Biochemist: How does the starting design, an 89-residue minibinder, sit on its target, ADP-ribosylation factor-like protein 1 from Agaricomycotina?

Target: MGLSLSRIYSSLSSLAFWGKDKEVRILMVGLDSAGKTTILYRLQIGEVVSTIPTIGFNVETVSYKNINFQVWDLGGQSSIRPYWRCYYANTQAIIYVIDSSDTSRLATSRSELLTMLSEDELKSVPVLVFANKQDVEGALSPGEISDKLGLAGQEKGREWSVRGSCAIKGDGLEEGLDWLVNTIQK

Starting design: SEELRRELRRLIEELRALAERARYRPGGRLSPADRERFRALFDRFVEVHARRHPDEPARNELFELIRQSSAEAAAAHFEPFAVYLLKLQ

The predicted pose of the binder on its target:
């Protein structure tokens, strides 16, 4: 635990210094129950602060220095999607979380990701995909998730990586974060 | 108008400074004086932003949602917008 957290904070501190004169926004999104909050908890980034959901849209924010993670569930009613777009400008990266065992919703998860990536304001923004819940029986492998998403064929020129994770155990999180931090700084 | 643009820029800069102080304090807390100052500035910010950017109804509604939060929560949710909004002014 100590060595993993040290590695995570070293990467985040490097990113914070890289972006010292600006805000570094990272979007963390995926369908409900994919494990987004558990991942944030395991990374020990900071305190999660939620909006009051009076319009049916709830955003959680977590900050580490000048690095800001904005977190919400994809899917849902189309009426709240204009509020999502408020967060797209000045985004440095997307973390997309998929429940690898939830095969019945994989097509929906793919569709939501590709729709989001088609936005002009998110053009060329790197994407880290966590194929999460690898500990669950029946979970698709990261390779199978990658094939189903088809990012190689559809997102030419975009930096992306699909990696297995188990948020409950913490597996894969630091490696994914390292890739993301290094990719933002390129 | 130019007056609205200048006022909005000043409000964003002051709010950013207050949010930054909170970010570096334990628990993200604002002092009682900073909390009162933040609330007053943020109420004015929401009003001025709506007048300056009437064609951004979703963002205006989002800032209204953020305004309904505690001062500390509003600061946390506002801070990520500050640089982008300054570029628009």
């Amino acid at each position: 635990m100590g060595l993993s957290l040290s590695r995570i904070y070293s990467s985040l501190s490097s990113l914070a210094f890289w972006g010292k004169d600006k805000e570094v926004r990272i979007l963390m999104v995926g369908l409900d129950s994919a494990g987004k909050t558990t991942i944030l908890y395991r990374l020990q980034i900071g305190e999660v602060v939620s909006t009051i959901p009076t319009i049916g849209f709830n955003v959680e924010t977590v900050s580490y220095k000048n690095i800001n993670f904005q977190v919400w569930d994809l899917g849902g009613q189309s009426s709240i999607r204009p509020y999502w777009r408020c967060y797209y400008a000045n985004t440095q990266a997307i973390i997309y979380v998929i429940d690898s065992s939830d095969t019945s919703r994989l097509a929906t998860s793919r569709s939501e990701l590709l729709t989001m990536l088609s936005e002009d304001e998110l053009k060329s923004v790197p994407v880290l995909v966590f194929a999460n819940k690898q500990d669950v029986e029946g979970a698709l492998s990261p390779g199978e998730i990658s094939d189903k998403l088809g990012l190689a064929g559809q997102e030419k020129g975009r930096e992306w990586s699909v990696r297995g994770s188990c948020a409950i155990k913490g597996d894969g999180l630091e490696e994914g974060l390292d890739w993301l931090v290094n990719t933002i700084q390129k | 108008s130019e007056e609205l643009r200048r006022e909005l820029r000043r409000l964003i800069e002051e709010l950013r400074a207050l949010a930054e102080r909170a970010r570096y304090r334990p628990g993200g807390r604002l002092s009682p004086a900073d909390r009162e100052r933040f609330r007053a500035l943020f109420d004015r910010f929401v009003e001025v932003h709506a007048r300056r950017h009437p064609d951004e109804p979703a963002r205006n509604e989002l800032f209204e949602l953020i305004r309904q939060s505690s001062a500390e929560a509003a600061a946390a949710h506002f801070e990520p917008f500050a640089v982008y909004l300054l570029k628009l002014q």

Structural biologist: Every structure and change in binding here is computed, not measured. The binder's third helix lies against target I55, P82, Y83, C86 and Y87. Its fourth sets H77 against a target loop and strand, with P80, F81 and Y84 extending the interface. Two first-helix arginines add polar contacts. Each design adds mutations to the incumbent, the best binder so far.

Biochemist: What does G27N+H77N do?

Structural biologist: Binder G27, in a loop, grazes target E47, while H77 hydrogen-bonds to the target's V49 backbone and rests against V49–T51 and V59–T61. Computed binding goes down sharply. N77 only touches target T51 and hydrogen-bonds to T61, and N27 still grazes E47. Asparagine probably cannot cover the surface that the histidine ring does.

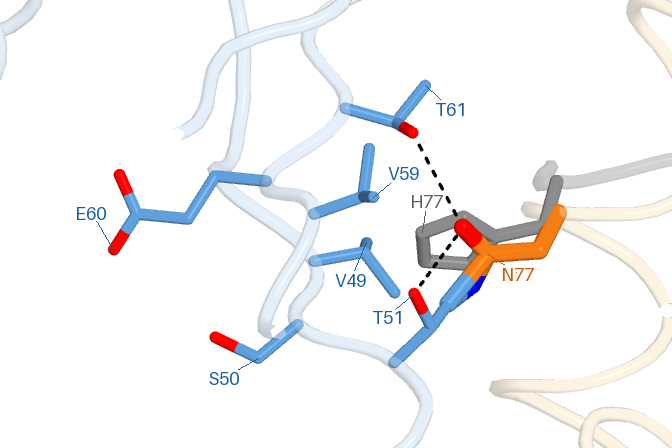
H77N, with the old side chain gray, the new orange, and target V49–T51 and V59–T61 blue. Throughout, dashed lines are the polar contacts of just the one model drawn; the text counts only contacts that most of the models share.

Biochemist: And H77I+P80E?

Structural biologist: Besides that histidine, this replaces P80, which lies against target N68 and Q70 and hydrogen-bonds through its backbone to R25. The predicted loss is large. The binder adopts another pose, with I77 against target T37, T38 and Y41, and E80 hydrogen-bonding to the target's K36–T38 backbone. Removing two anchors may release the original site.

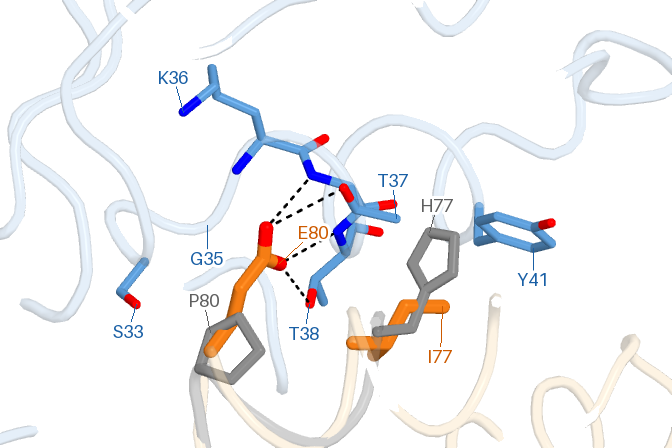
H77I+P80E near target K36, T37, T38 and Y41, with the old binder laid onto the new pose.

Biochemist: How about R23Y+L65A?

Structural biologist: R23, in the first helix, hydrogen-bonds to the target's K65 backbone, and L65, in the third, touches target I55. The pair is predicted to impair binding severely. No reliable pose emerges, though alanine plausibly leaves hydrophobic surface uncovered.

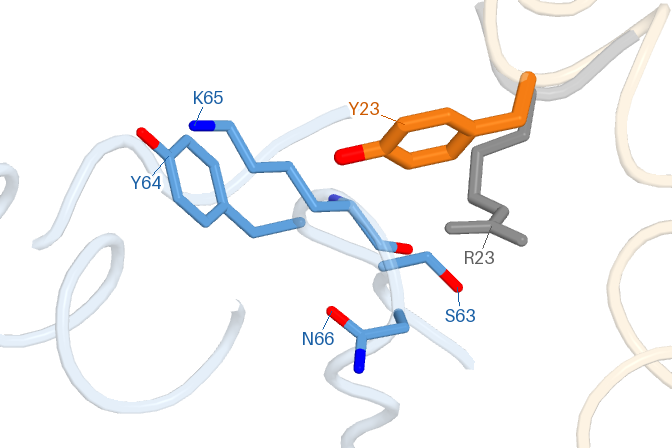
R23Y overlaid on the earlier pose, beside target S63–N66.

Biochemist: What happens with A58S+A76D?

Structural biologist: These alanines meet target P82 and V49, respectively. This design is expected to be a much weaker binder. Its placement is uncertain, but both patches are nonpolar, and burying aspartate beside valine could be costly.

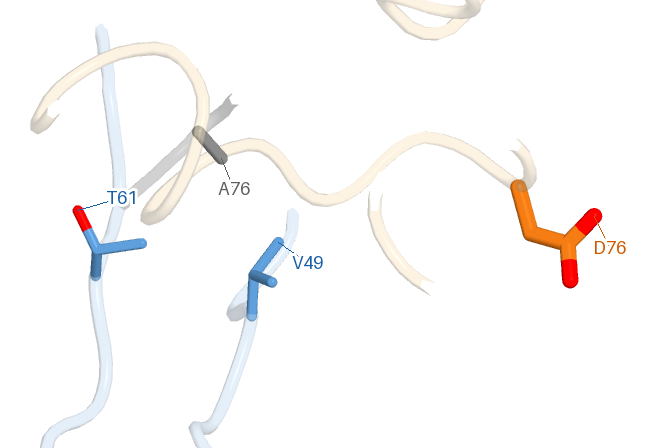
A76D overlaid on the earlier pose, beside target V49 and T61.

Biochemist: And L62V+Y84M?

Structural biologist: L62 nestles against target C86 and Y87, and Y84 against target A89. Computed binding falls steeply. The binder cannot be placed with confidence; valine's shorter reach and poorer fit to a helix may contribute, as may losing the tyrosine ring.

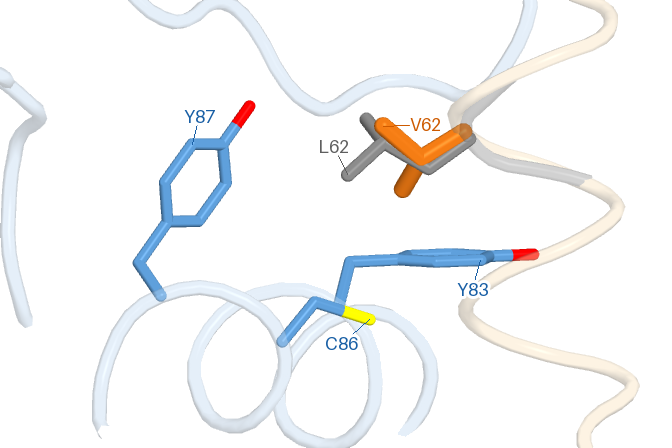
L62V on the earlier pose, with target Y83, C86 and Y87.

Biochemist: What about S69T+A76G?

Structural biologist: Loop residue S69 brushes target I52, and A76 contacts target V49. A large predicted loss follows, without a dependable pose. Glycine removes the contacting methyl group and might loosen the fourth helix.

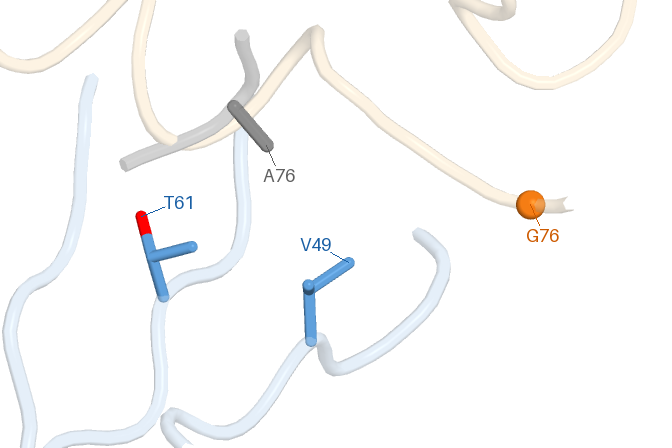
A76G on the earlier pose, near target V49 and T61.

Biochemist: How does L62F+E79R fare?

Structural biologist: L62 sits on target C86 and Y87, while E79, in the fourth helix, hardly reaches target E23. The modelled interface deteriorates badly. F62 adds target F57 and Y83, and R79 forms a salt bridge with target E23 and hydrogen bonds to S63 and N68. However, binder H77 loses target V49 and S50, and binder E20 nears the like-charged E23. Local additions may come at an anchor's expense.

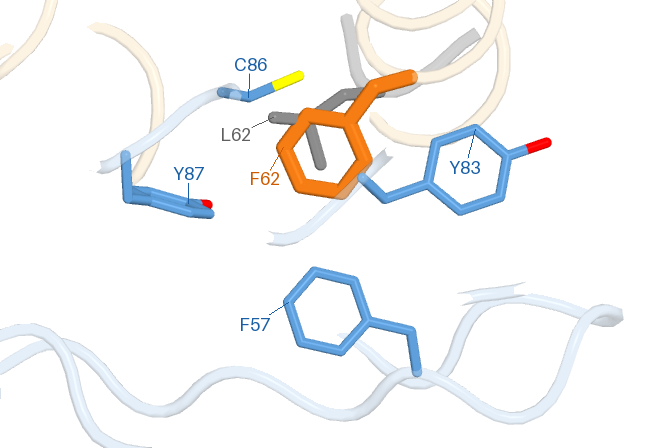
L62F among target F57, Y83, C86 and Y87.

Biochemist: And L62A+F81I?

Structural biologist: Both original residues press against target Y87, with L62 also meeting C86. Computed binding goes far down. There is no trustworthy pose, but shrinking both side chains probably strips the packing around that tyrosine.

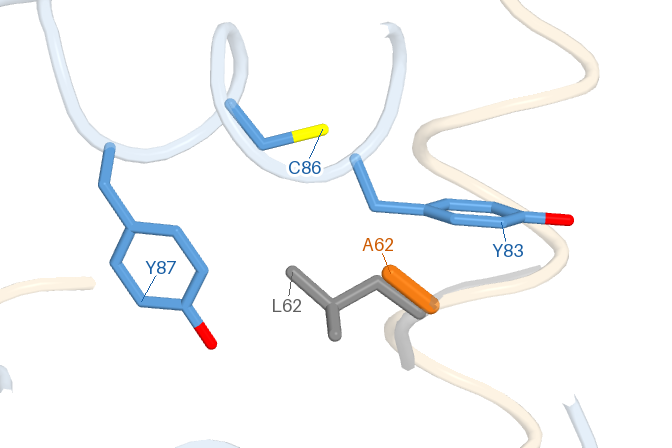
L62A superimposed on the earlier pose, by target Y83, C86 and Y87.

Biochemist: What comes of E61M+A73L?

Structural biologist: Third-helix E61 touches and hydrogen-bonds to target Y83, and fourth-helix A73 skims target V49. Much weaker binding is expected. M61 keeps the contact without the bond, and L73 only skims the target loop. Binder S69 gains target I52, but H77 loses its bond to target V49 and its contact with T61. The missing hydrogen bonds may outweigh the added packing.

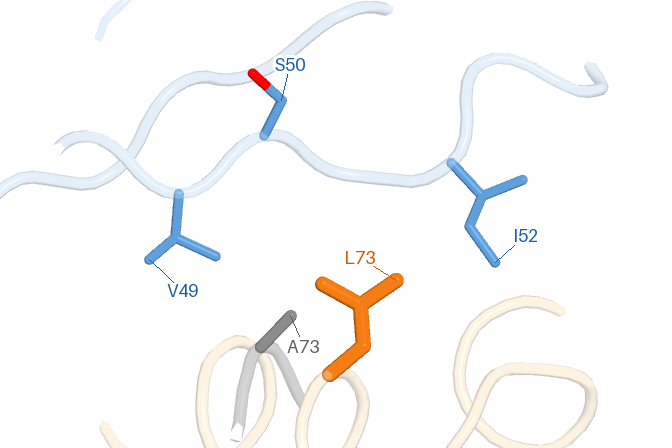
A73L beside target V49, S50 and I52.

Biochemist: And E79P+F81V?

Structural biologist: E79 grazes target E23, and F81 leans on target Y87. The predicted loss is severe, and the pose unresolved. A second proline beside binder P80 could distort the helix, while valine offers less surface than phenylalanine.

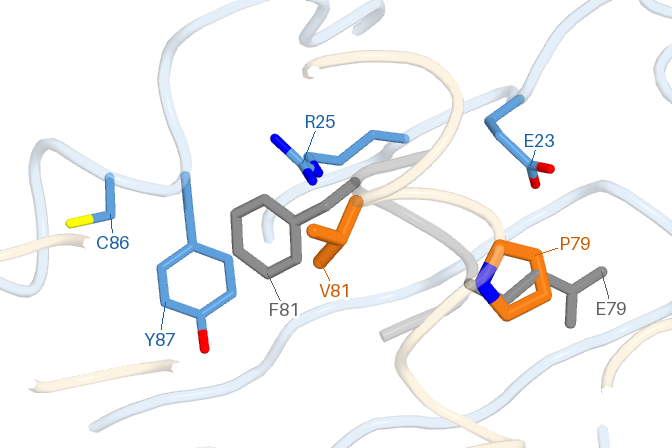
E79P+F81V on the earlier pose, with target E23, R25, C86 and Y87.

Biochemist: What does L62Q+K87L give?

Structural biologist: L62 covers target C86 and Y87, whereas K87, near the binder's end, has no steady partner. This is predicted to impair binding greatly. Without a firm pose, I can only suggest that a polar amide suits leucine's hydrophobic patch poorly.

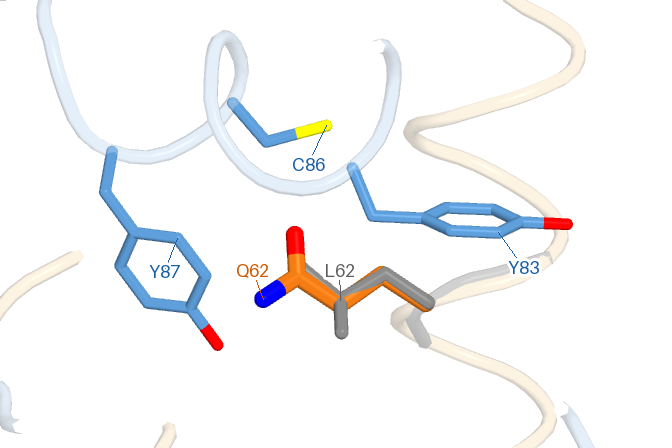
L62Q overlaid on the earlier pose, facing target Y83, C86 and Y87.

Biochemist: How about P80M+F81I?

Structural biologist: These neighbours together engage target R25, N68, Q70 and Y87. Computed binding drops heavily. No convincing arrangement appears; perhaps the two rings supply shapes that other hydrophobic residues cannot match.

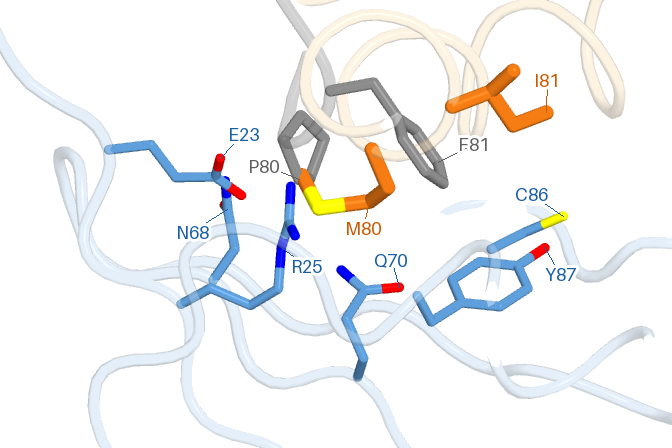
P80M+F81I with target R25, N68, Q70 and Y87.

Biochemist: And R16A+K87E?

Structural biologist: First-helix R16 forms a salt bridge with target E23, and K87 lacks a lasting contact. The design is expected to bind far more weakly. Its position is unclear, but both mutations make the binder more negative, which could be unfavorable near that glutamate.

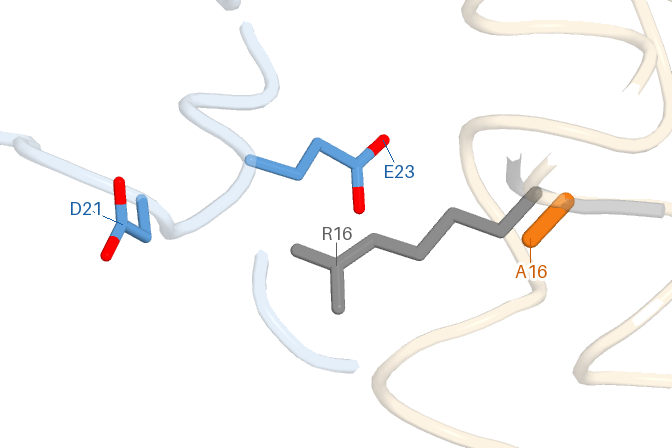
R16A near target D21 and E23.

Biochemist: What about L65Y+A76Q?

Structural biologist: L65 meets target I55, and A76 target V49. The modelled interface deteriorates markedly. Y65 adds target I52 and T54, and Q76 adds target T61. Yet binder H77 loses target S50 and the V49 hydrogen bond, and P80 loses target Q70. The extra bulk may displace the fourth helix.

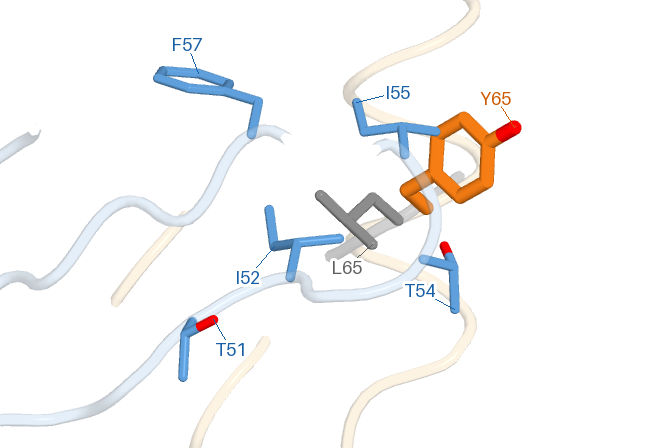
L65Y among target T51, I52, T54, I55 and F57.

Biochemist: And Q68L+E79Q?

Structural biologist: Third-helix Q68 brushes target I52 and T54, as E79 does target E23. Computed binding goes up, making this the incumbent. L68 and Q79 still make only glancing contacts. Binder R23 gains a salt bridge to target E23, although binder E20 approaches that like charge and V83 loses contact with it. Neutralizing position 79 may ease repulsion, but the contacts don't settle which mutation helps.

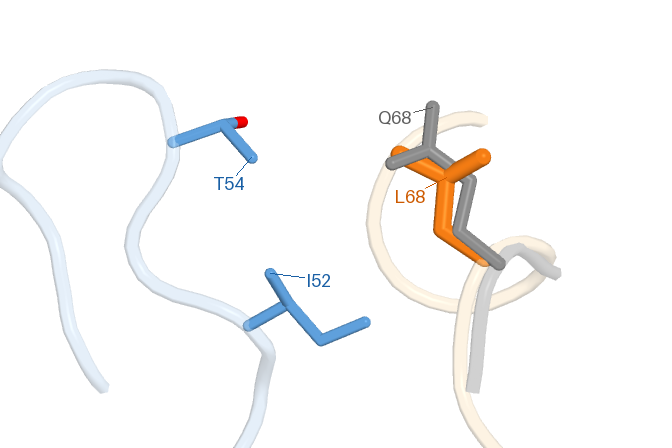
Q68L beside target I52 and T54.

Biochemist: What does adding A58V+Y84M do?

Structural biologist: In the incumbent, A58 fits against target P82 and Y83, and Y84 against target A89 and N90. The result is a large predicted loss, with no assured pose. Valine may crowd a tight spot, or methionine may replace the flat ring poorly.

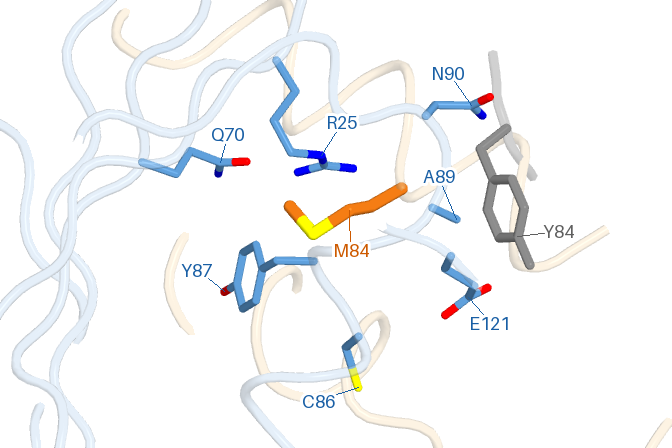
Y84M on the earlier pose, near target Y87, A89 and N90.

Biochemist: How does L65M+K87T fare?

Structural biologist: L65 rests on target I55, and K87 now grazes target N90. The modelled interface improves, and both mutations join the incumbent. M65 reaches target T51, I52, P53, I55 and F57, while T87 has no steady partner. Binder L62 also gains target F57, and L68 gains target T54. Flexible, unbranched methionine plausibly follows this loop without tyrosine's bulk, though its effect is not isolated.

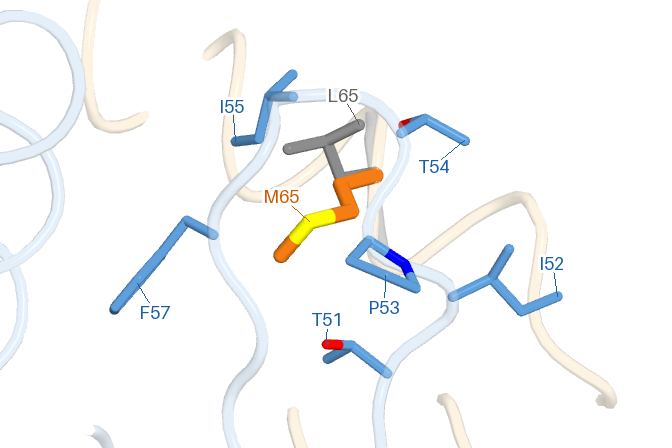
L65M among target T51–I55 and F57.

Biochemist: And G27K+L62R?

Structural biologist: G27 lightly touches target E47, and L62 now lies against target F57, C86 and Y87. Computed binding plunges, so the incumbent stays. The pose is uncertain, but burying arginine's charge in that hydrophobic patch is probably costly.

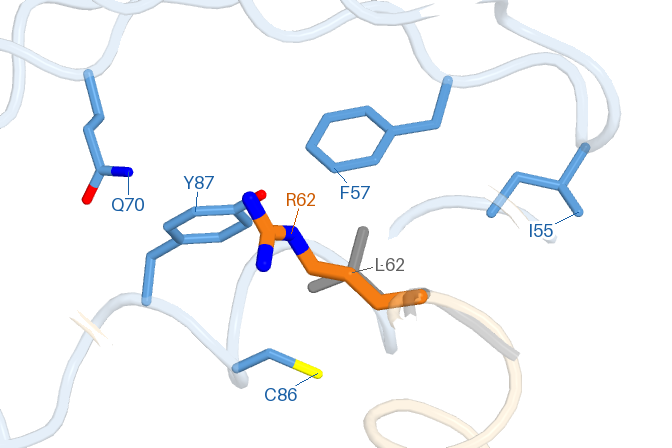
L62R on the earlier pose, with target F57, C86 and Y87.

Biochemist: Which design is best overall?

Structural biologist: The one carrying L65M+Q68L+E79Q+K87T, with a confidently modelled interface and a large predicted gain over the start.

Final design: SEELRRELRRLIEELRALAERARYRPGGRLSPADRERFRALFDRFVEVHARRHPDEPARNELFEMIRLSSAEAAAAHFQPFAVYLLTLQ

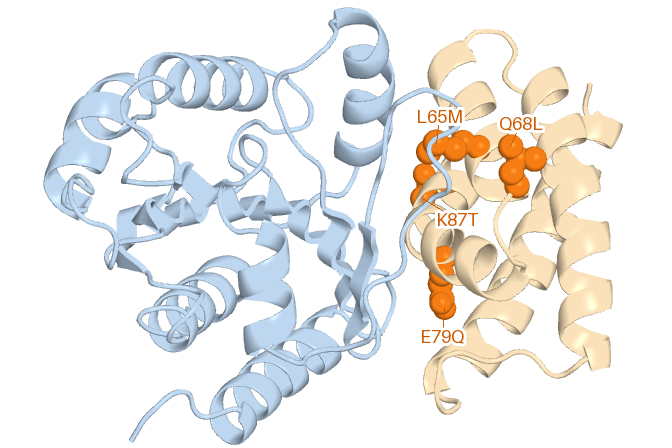
The final complex, target pale blue and binder pale orange, with side chains that differ from the start as orange spheres.

Biochemist: So what does this target want from a binder?

Structural biologist: Because mutations come in pairs, individual preferences are inferences. The predictions favor medium-sized hydrophobic side chains at the centre: leucine at binder position 62 against target F57, C86 and Y87, and methionine at 65 along the target's T51–F57 loop. They favor keeping the binder's alanines at 58 and 76, proline at 80 and aromatic rings at 81 and 84. Polar anchoring comes from binder H77 to the target's V49 backbone, E61 to target Y83, and R23 to target E23, K65 and N68. At the binder's rim, they favor leucine at 68 together with neutral glutamine at 79, and accept threonine at 87.

They argue against shrinking, enlarging or adding polarity at binder position 62, and against replacing the fourth helix's anchors. They also disfavor extra bulk that wins new contacts while binder H77 loses its hydrogen bond.